Student: What are the two sequences?

Tutor: The target is a ribosomal subunit interface protein from Gammaproteobacteria, possibly just one domain of it: MHIEIQSRDQPLDTALRAHIERRLGFALGRFSNRINRVEVTLSNLNGPRGGVDQHCQIRVAAGRLPTLVVEETAAELGAAIDRAVDRCGRNLARQVSRERNFSRDAWPVGDASSI

The starting design is a minibinder of 94 residues: SRARREVIELAESAGSAKEFFKRMVRFRGLEGNEELYEPLFRQASKMGPEEGREFREDFVRDFESQGFESLEDIYDYLNGPLNFFYYYFVRLPQ

Predicted structure:
């Protein structure tokens, strides 16, 4: 699973990068053998009342699965990220569950090649 | 289930990120293969106390959000983070 993080309106600091990678690792780690790339795009959105909302888009390119796109907006960037990651994890879990019902794939762990 | 509580207890009572990963490997039943994870344990030992605590807290948050129906589901979940963080910390240093 390759992770790319792009921040359009602010520099991406080390702590924020580490947080995103950590959250993606826990939420998507069990699907990592099926994920080619995860693209995270962070940006600011101007609200109608002049406030600035934080926006997080996560795009998951998973070989045999449909491409997943999740978008979240919040007053705080961490909240937008956390909600987007959680939705990605839940959506992939549902897609994998459907696939298991139609096939008996090996476990997604690296040891699957040794079975 | 009892297995869910055991995983949470193991994670919360771990004193470091290194101990956290060791406990997850052992819980998963990979005790005989701990040598394969030694590079991960070494990288995890480089985390300071605050980063290690944040790591374990984020694990518990994500783990508690899961709807596990079996021990097999828990093992499947744990294999993901173990293999991903091995790859990310050992093979693709940032």
């Amino acid at each position: 699973m390759h992770i790319e993080i792009q921040s359009r309106d602010q520099p991406l600091d080390t702590a924020l990068r580490a947080h995103i990678e950590r959250r993606l690792g826990f939420a998507l780690g069990r699907f990592s053998n099926r994920i080619n790339r995860v693209e995270v795009t962070l940006s600011n959105l101007n609200g109608p009342r002049g406030g600035v909302d934080q926006h997080c888009q996560i795009r998951v390119a998973a070989g045999r699965l449909p491409t997943l796109v999740v978008e979240e907006t919040a007053a705080e960037l961490g909240a937008a990220i956390d909600r987007a990651v959680d939705r990605c994890g839940r959506n992939l879990a549902r897609q994998v569950s459907r696939e298991r019902n139609f096939s008996r794939d090996a476990w997604p762990v690296g040891d699957a090649s040794s079975i | 289930s009892r297995a869910r509580r055991e995983v949470i207890e193991l994670a919360e009572s771990a004193g470091s990120a290194k101990e956290f990963f060791k406990r997850m490997v052992r819980f998963r039943g990979l005790e005989g293969n701990e040598e394969l994870y030694e590079p991960l344990f070494r990288q995890a030992s480089k985390m300071g106390p605050e980063e290690g605590r944040e790591f374990r807290e984020d694990f518990v948050r994500d783990f508690e959000s899961q709807g596990f129906e079996s021990l097999e589901d828990i093992y499947d979940y744990l294999n993901g983070p173990l293999n991903f963080f091995y790859y990310y910390f050992v093979r693709l240093p940032q």

Student: Where do they meet?

Tutor: Mainly along the target helix carrying H19, E21, R22, R23, G25, F26, A27, G29, R30 and S32. The target's D82, D86, G89 and R90, also helical, flank it, and M1 and I3 lie nearby. The binder faces this site with helices 4 and 5 and a loop between them. All structures and outcomes here are computed, and none is a measurement. Each step is compared with the best design so far, the incumbent.

Student: Binder P81, in helix 5, rests against target F26. What does P81Y do?

Tutor: It is predicted to be severely damaging. No reliable binding arrangement emerges, perhaps because tyrosine is too bulky for the space beside F26.

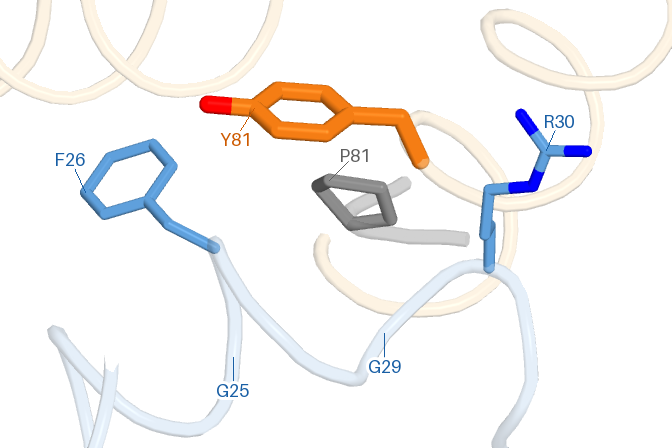
P81Y near target G25, F26, G29 and R30, with the old side chain in gray, the new one in orange and target residues in blue. The close-ups each come from a single predicted structure, whose polar contacts are dashed; some don't hold up in repeat predictions, and the text doesn't count them.

Student: Binder D58, in helix 4, forms a salt bridge with target R22 and touches R23 and F26. What about D58S?

Tutor: The variant comes out far behind in the prediction, and its placement on the target is uncertain. Serine is short and neutral, so it probably cannot replace an acid beside these arginines.

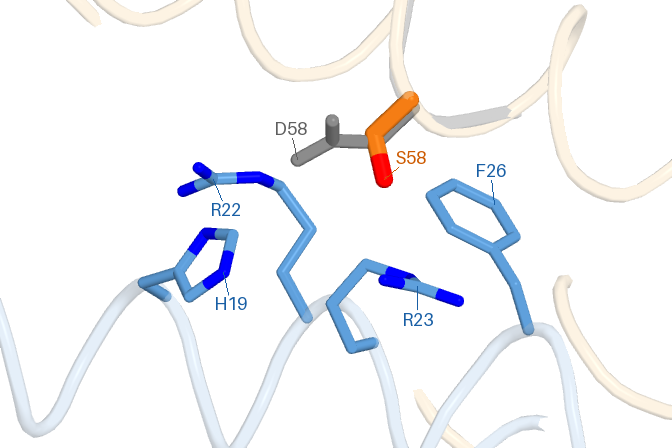
D58S laid onto the earlier design's pose, with target H19, R22, R23 and F26.

Student: Binder F85, in helix 5, lies against target R22, G25 and F26. How does F85Q fare?

Tutor: The predicted effect is strongly negative, with no dependable model of the complex. Glycine has no side chain, so G25 leaves a flat patch that a ring can cover. A flexible, polar glutamine likely covers it poorly.

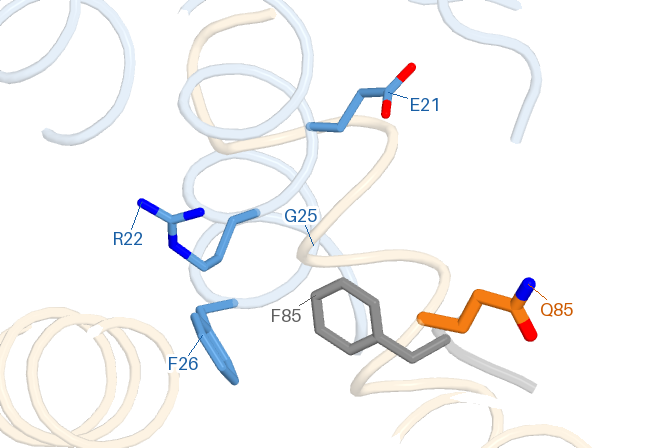
F85Q laid onto the earlier design's pose, with target E21, R22, G25 and F26.

Student: Back at the proline touching target F26, what happens with P81A?

Tutor: That is predicted to be advantageous, and it becomes the incumbent. Alanine only grazes target G25 and F26, so extra contact is an unlikely explanation. It may suit the helix better than proline while still taking little room.

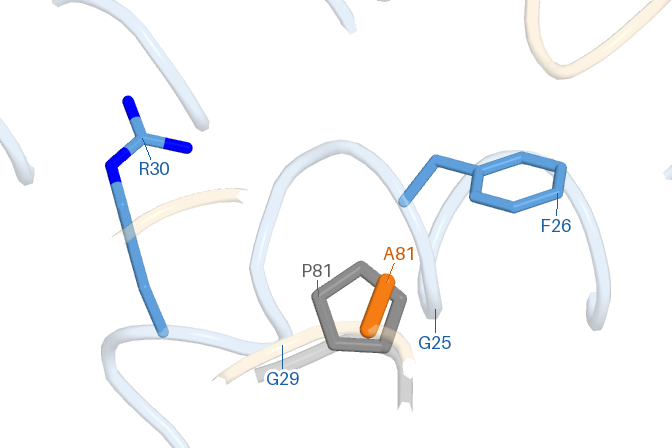
P81A with target G25, F26, G29 and R30.

Student: Binder R28, in helix 2, has no consistent contact with the target. Does R28L matter?

Tutor: The prediction is essentially unchanged, and the incumbent stays. Leucine makes no lasting contact either, which probably explains the indifference.

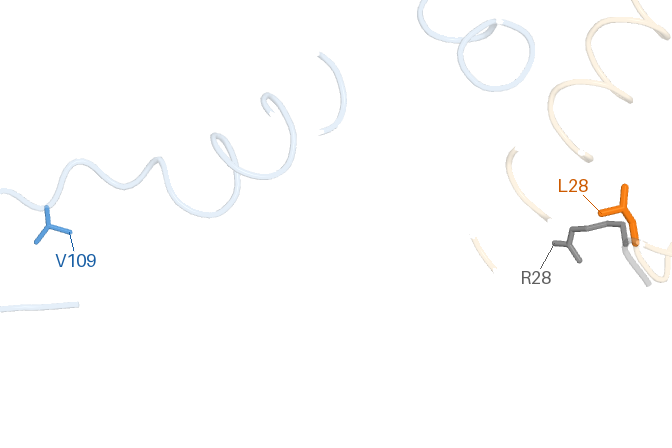
R28L with target V109.

Student: In the incumbent, binder R61 in helix 4 touches target D82 and R23, close to the latter's positive charge. What about R61Q?

Tutor: It comes out ahead in the prediction, so the incumbent now carries P81A+R61Q. Glutamine hydrogen-bonds to D82. It plausibly removes repulsion from R23 while remaining a polar partner for the acid.

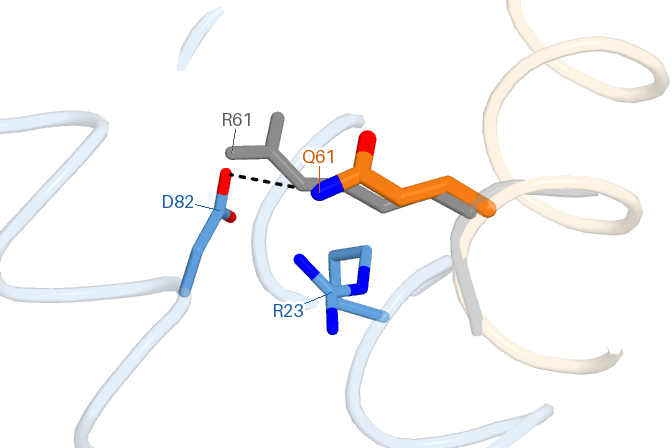
R61Q with target R23 and D82.

Student: Binder F59, also in helix 4, contacts target F26. What does F59W give?

Tutor: A large negative effect is predicted, and the binder finds no convincing position. Tryptophan is still aromatic, but its larger ring system may not fit here.

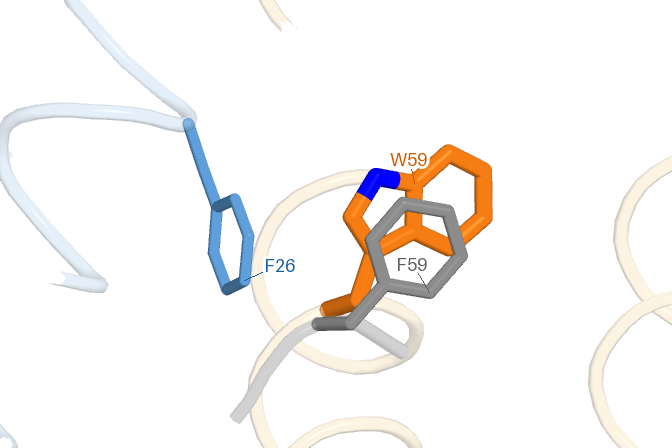
F59W with target F26.

Student: Binder D62, in helix 4, has a salt bridge to target R23, touches F26 and A27, and sits near the like-charged D86. And D62S?

Tutor: The predicted effect is positive, making P81A+R61Q+D62S the incumbent. Serine keeps the F26 contact, and binder S65 now meets target D86. Relieving repulsion from D86 seems to be worth more than the lost salt bridge.

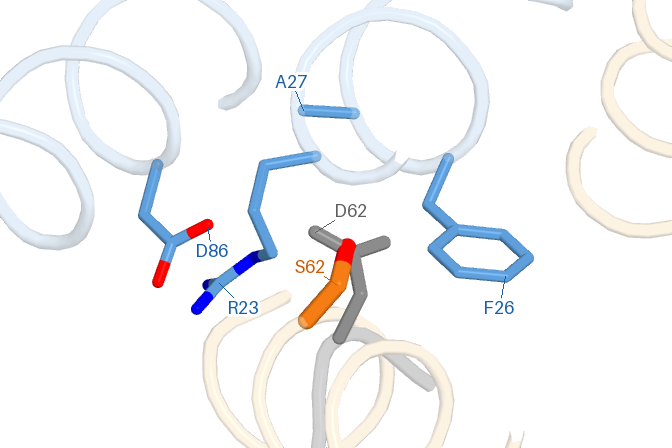
D62S with target R23, F26, A27 and D86.

Student: Binder Y77, in helix 5, leans on target F26 and R30. How does Y77W do?

Tutor: It falls far behind in the prediction. Tryptophan touches both residues and even adds a hydrogen bond to the backbone of F26, so the contacts do not explain the loss.

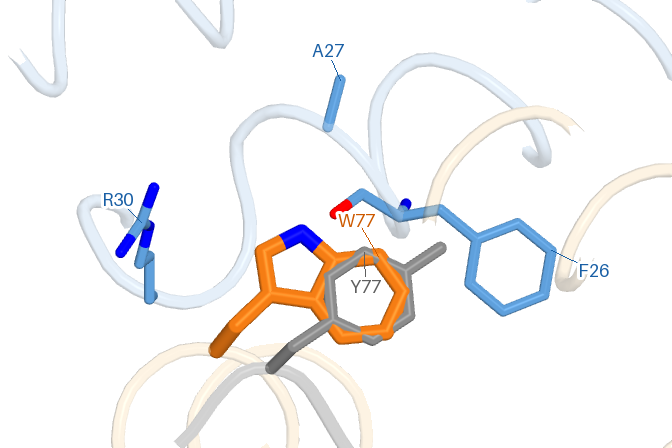
Y77W with target F26, A27 and R30.

Student: Binder I8, in helix 1, makes no regular contact with the target. What about I8V?

Tutor: It is predicted to be tolerated, with no real gain, so it is not kept. Valine also stays clear of the target, and trimming one methyl group there apparently matters little.

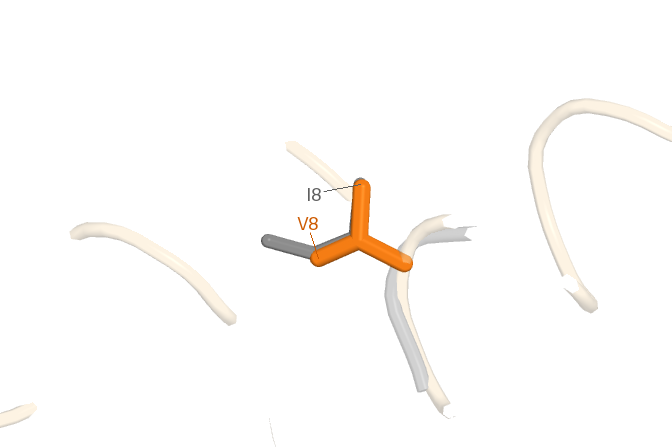
I8V, with no target residue close enough to be drawn.

Student: Binder S62 touches target F26. What happens with S62T?

Tutor: The two come out about level in the prediction, and serine stays. Threonine hydrogen-bonds to target R23 and touches F26 and A27. Binder Q66 also gains contact with target G89 and hydrogen bonds to the backbone of D86 and R90. These additions bring no clear benefit, which suggests that being small and uncharged is what counts at 62.

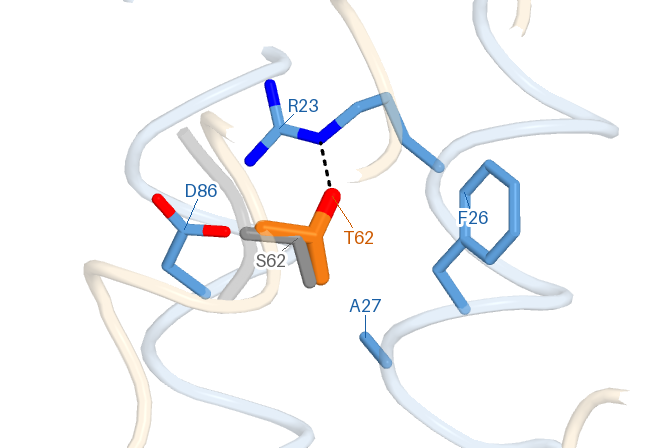
S62T with target R23, F26, A27 and D86.

Student: Returning to binder F85, over target R22, G25 and F26, what does F85R do?

Tutor: The mutation is predicted to be highly damaging, leaving no trustworthy pose. It would replace the ring with a positive charge next to R22, likely costing packing and adding repulsion.

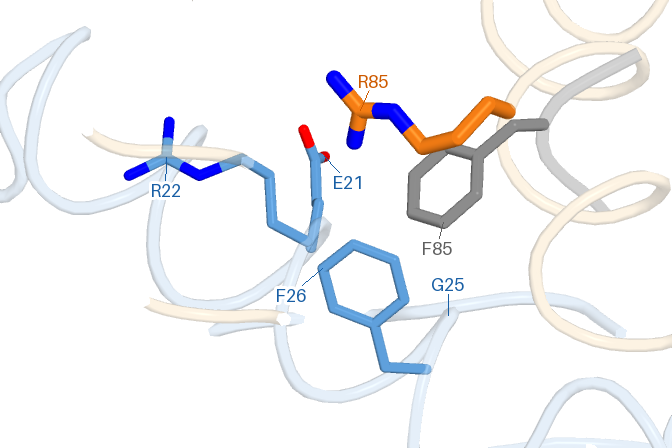
F85R laid onto the earlier design's pose, with target E21, R22, G25 and F26.

Student: And F59V, at the binder phenylalanine that meets target F26?

Tutor: Here the predicted effect is heavily negative. Valine still touches F26, binder A81 settles against it too, and binder F68 reaches target R30. However, binder S62 loses F26, and binder D58 loses a hydrogen bond to target H19. Taken with tryptophan, this suggests that position 59 needs phenylalanine's particular size and shape.

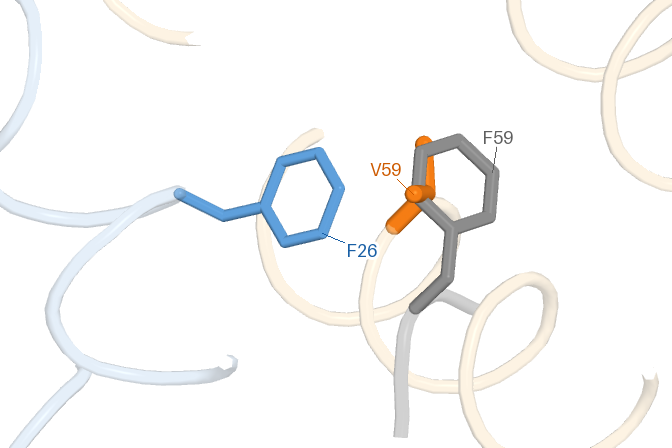
F59V with target F26.

Student: Binder D58 has that bond to target H19, its salt bridge to R22, and contacts with R23 and F26. What about D58A?

Tutor: It comes out behind in the prediction. Alanine retains only the F26 contact. Binder F20 and A81 gain contact with F26, and binder Y77 bonds to its backbone, but these apparently cannot make up for the missing acid.

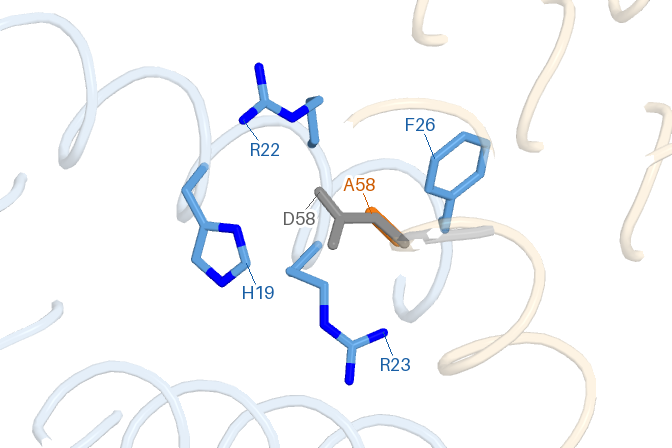
D58A with target H19, R22, R23 and F26.

Student: How does F85Y fare, on the binder ring covering target R22, G25 and F26?

Tutor: The prediction puts it far behind. Tyrosine keeps those neighbors and hydrogen-bonds to the backbone of R22, but the binder shifts on the target. Accommodating the hydroxyl may disturb a close fit. All three replacements tried here are more polar than phenylalanine.

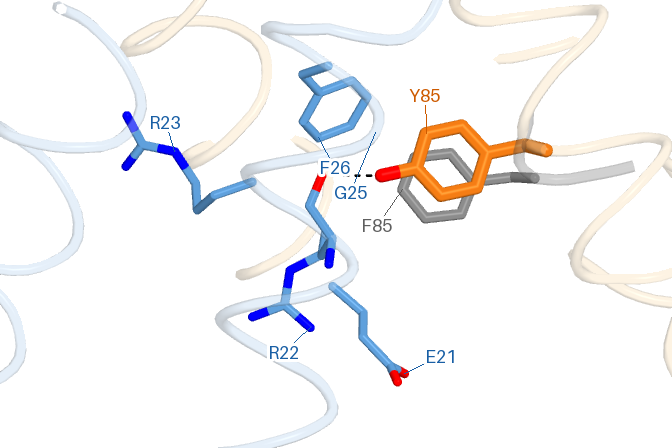
F85Y with target E21, R22, R23, G25 and F26.

Student: Binder A81 just brushes target G25 and F26. What does A81S do?

Tutor: It is predicted to be damaging. Serine brushes only F26, and although binder Y77 gains a bond to that residue's backbone, binder F84 loses target I3. A hydroxyl may be unwelcome in this tight, nonpolar spot, and serine favors helices less than alanine does.

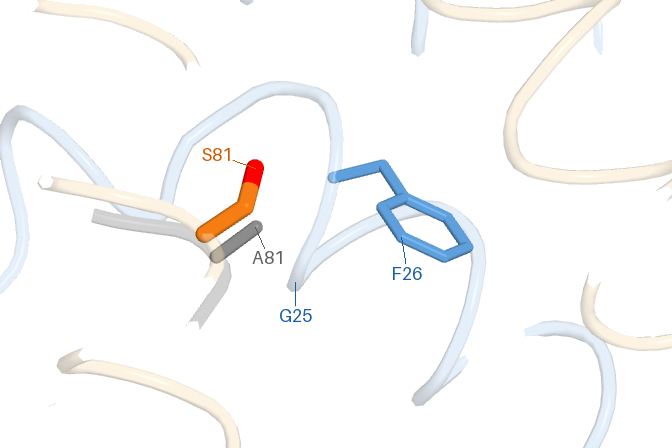
A81S with target G25 and F26.

Student: What about D58E, where the binder's aspartate bonds to target H19 and R22 and touches R23 and F26?

Tutor: It is predicted to be tolerated, about even with the incumbent, which stays. Glutamate preserves the hydrogen bond, the salt bridge and the other contacts. Alongside serine and alanine, this points to charge mattering more than exact length.

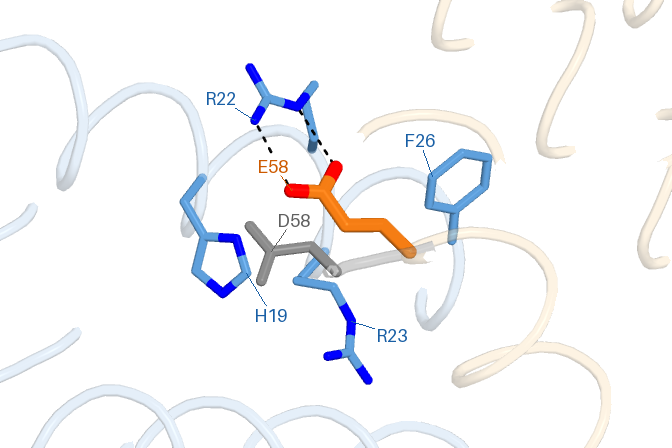
D58E with target H19, R22, R23 and F26.

Student: Which design is best overall?

Tutor: P81A+R61Q+D62S, which comes out far ahead of the start and has a confidently predicted interface. In its model, binder Q61 hydrogen-bonds to target R23, so that glutamine's partner varies between predictions. The sequence is: SRARREVIELAESAGSAKEFFKRMVRFRGLEGNEELYEPLFRQASKMGPEEGREFREDFVQSFESQGFESLEDIYDYLNGALNFFYYYFVRLPQ

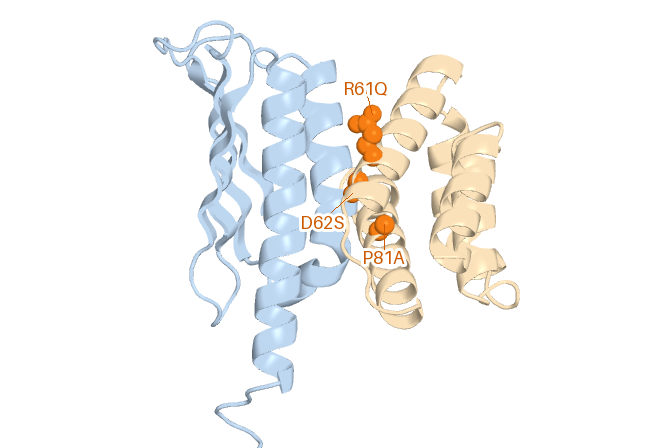
The whole final complex, with the target in pale blue, the binder in pale orange and the side chains that differ from the start as orange spheres.

Student: So what does this target want from a binder?

Tutor: The predictions favor a close, largely aromatic fit around target G25 and F26. On the binder, that means phenylalanine at 59 and 85, tyrosine at 77, and a small, nonpolar alanine at 81. Binder F55, F84 and Y88 extend this surface and S65 and Q66 add hydrogen bonds, though none was varied.

Around that core, they favor an acid at binder position 58, facing target H19 and R22. Where the target mixes charges, at R23, D82 and D86, they prefer neutral polar residues: glutamine at 61 and serine or threonine at 62.

They argue against enlarging the rings at 59 and 77, shrinking 59, adding polarity at 85, placing bulk or a hydroxyl at 81, and removing the charge at 58. An extra hydrogen bond is not enough to justify a mutation that disturbs the fit.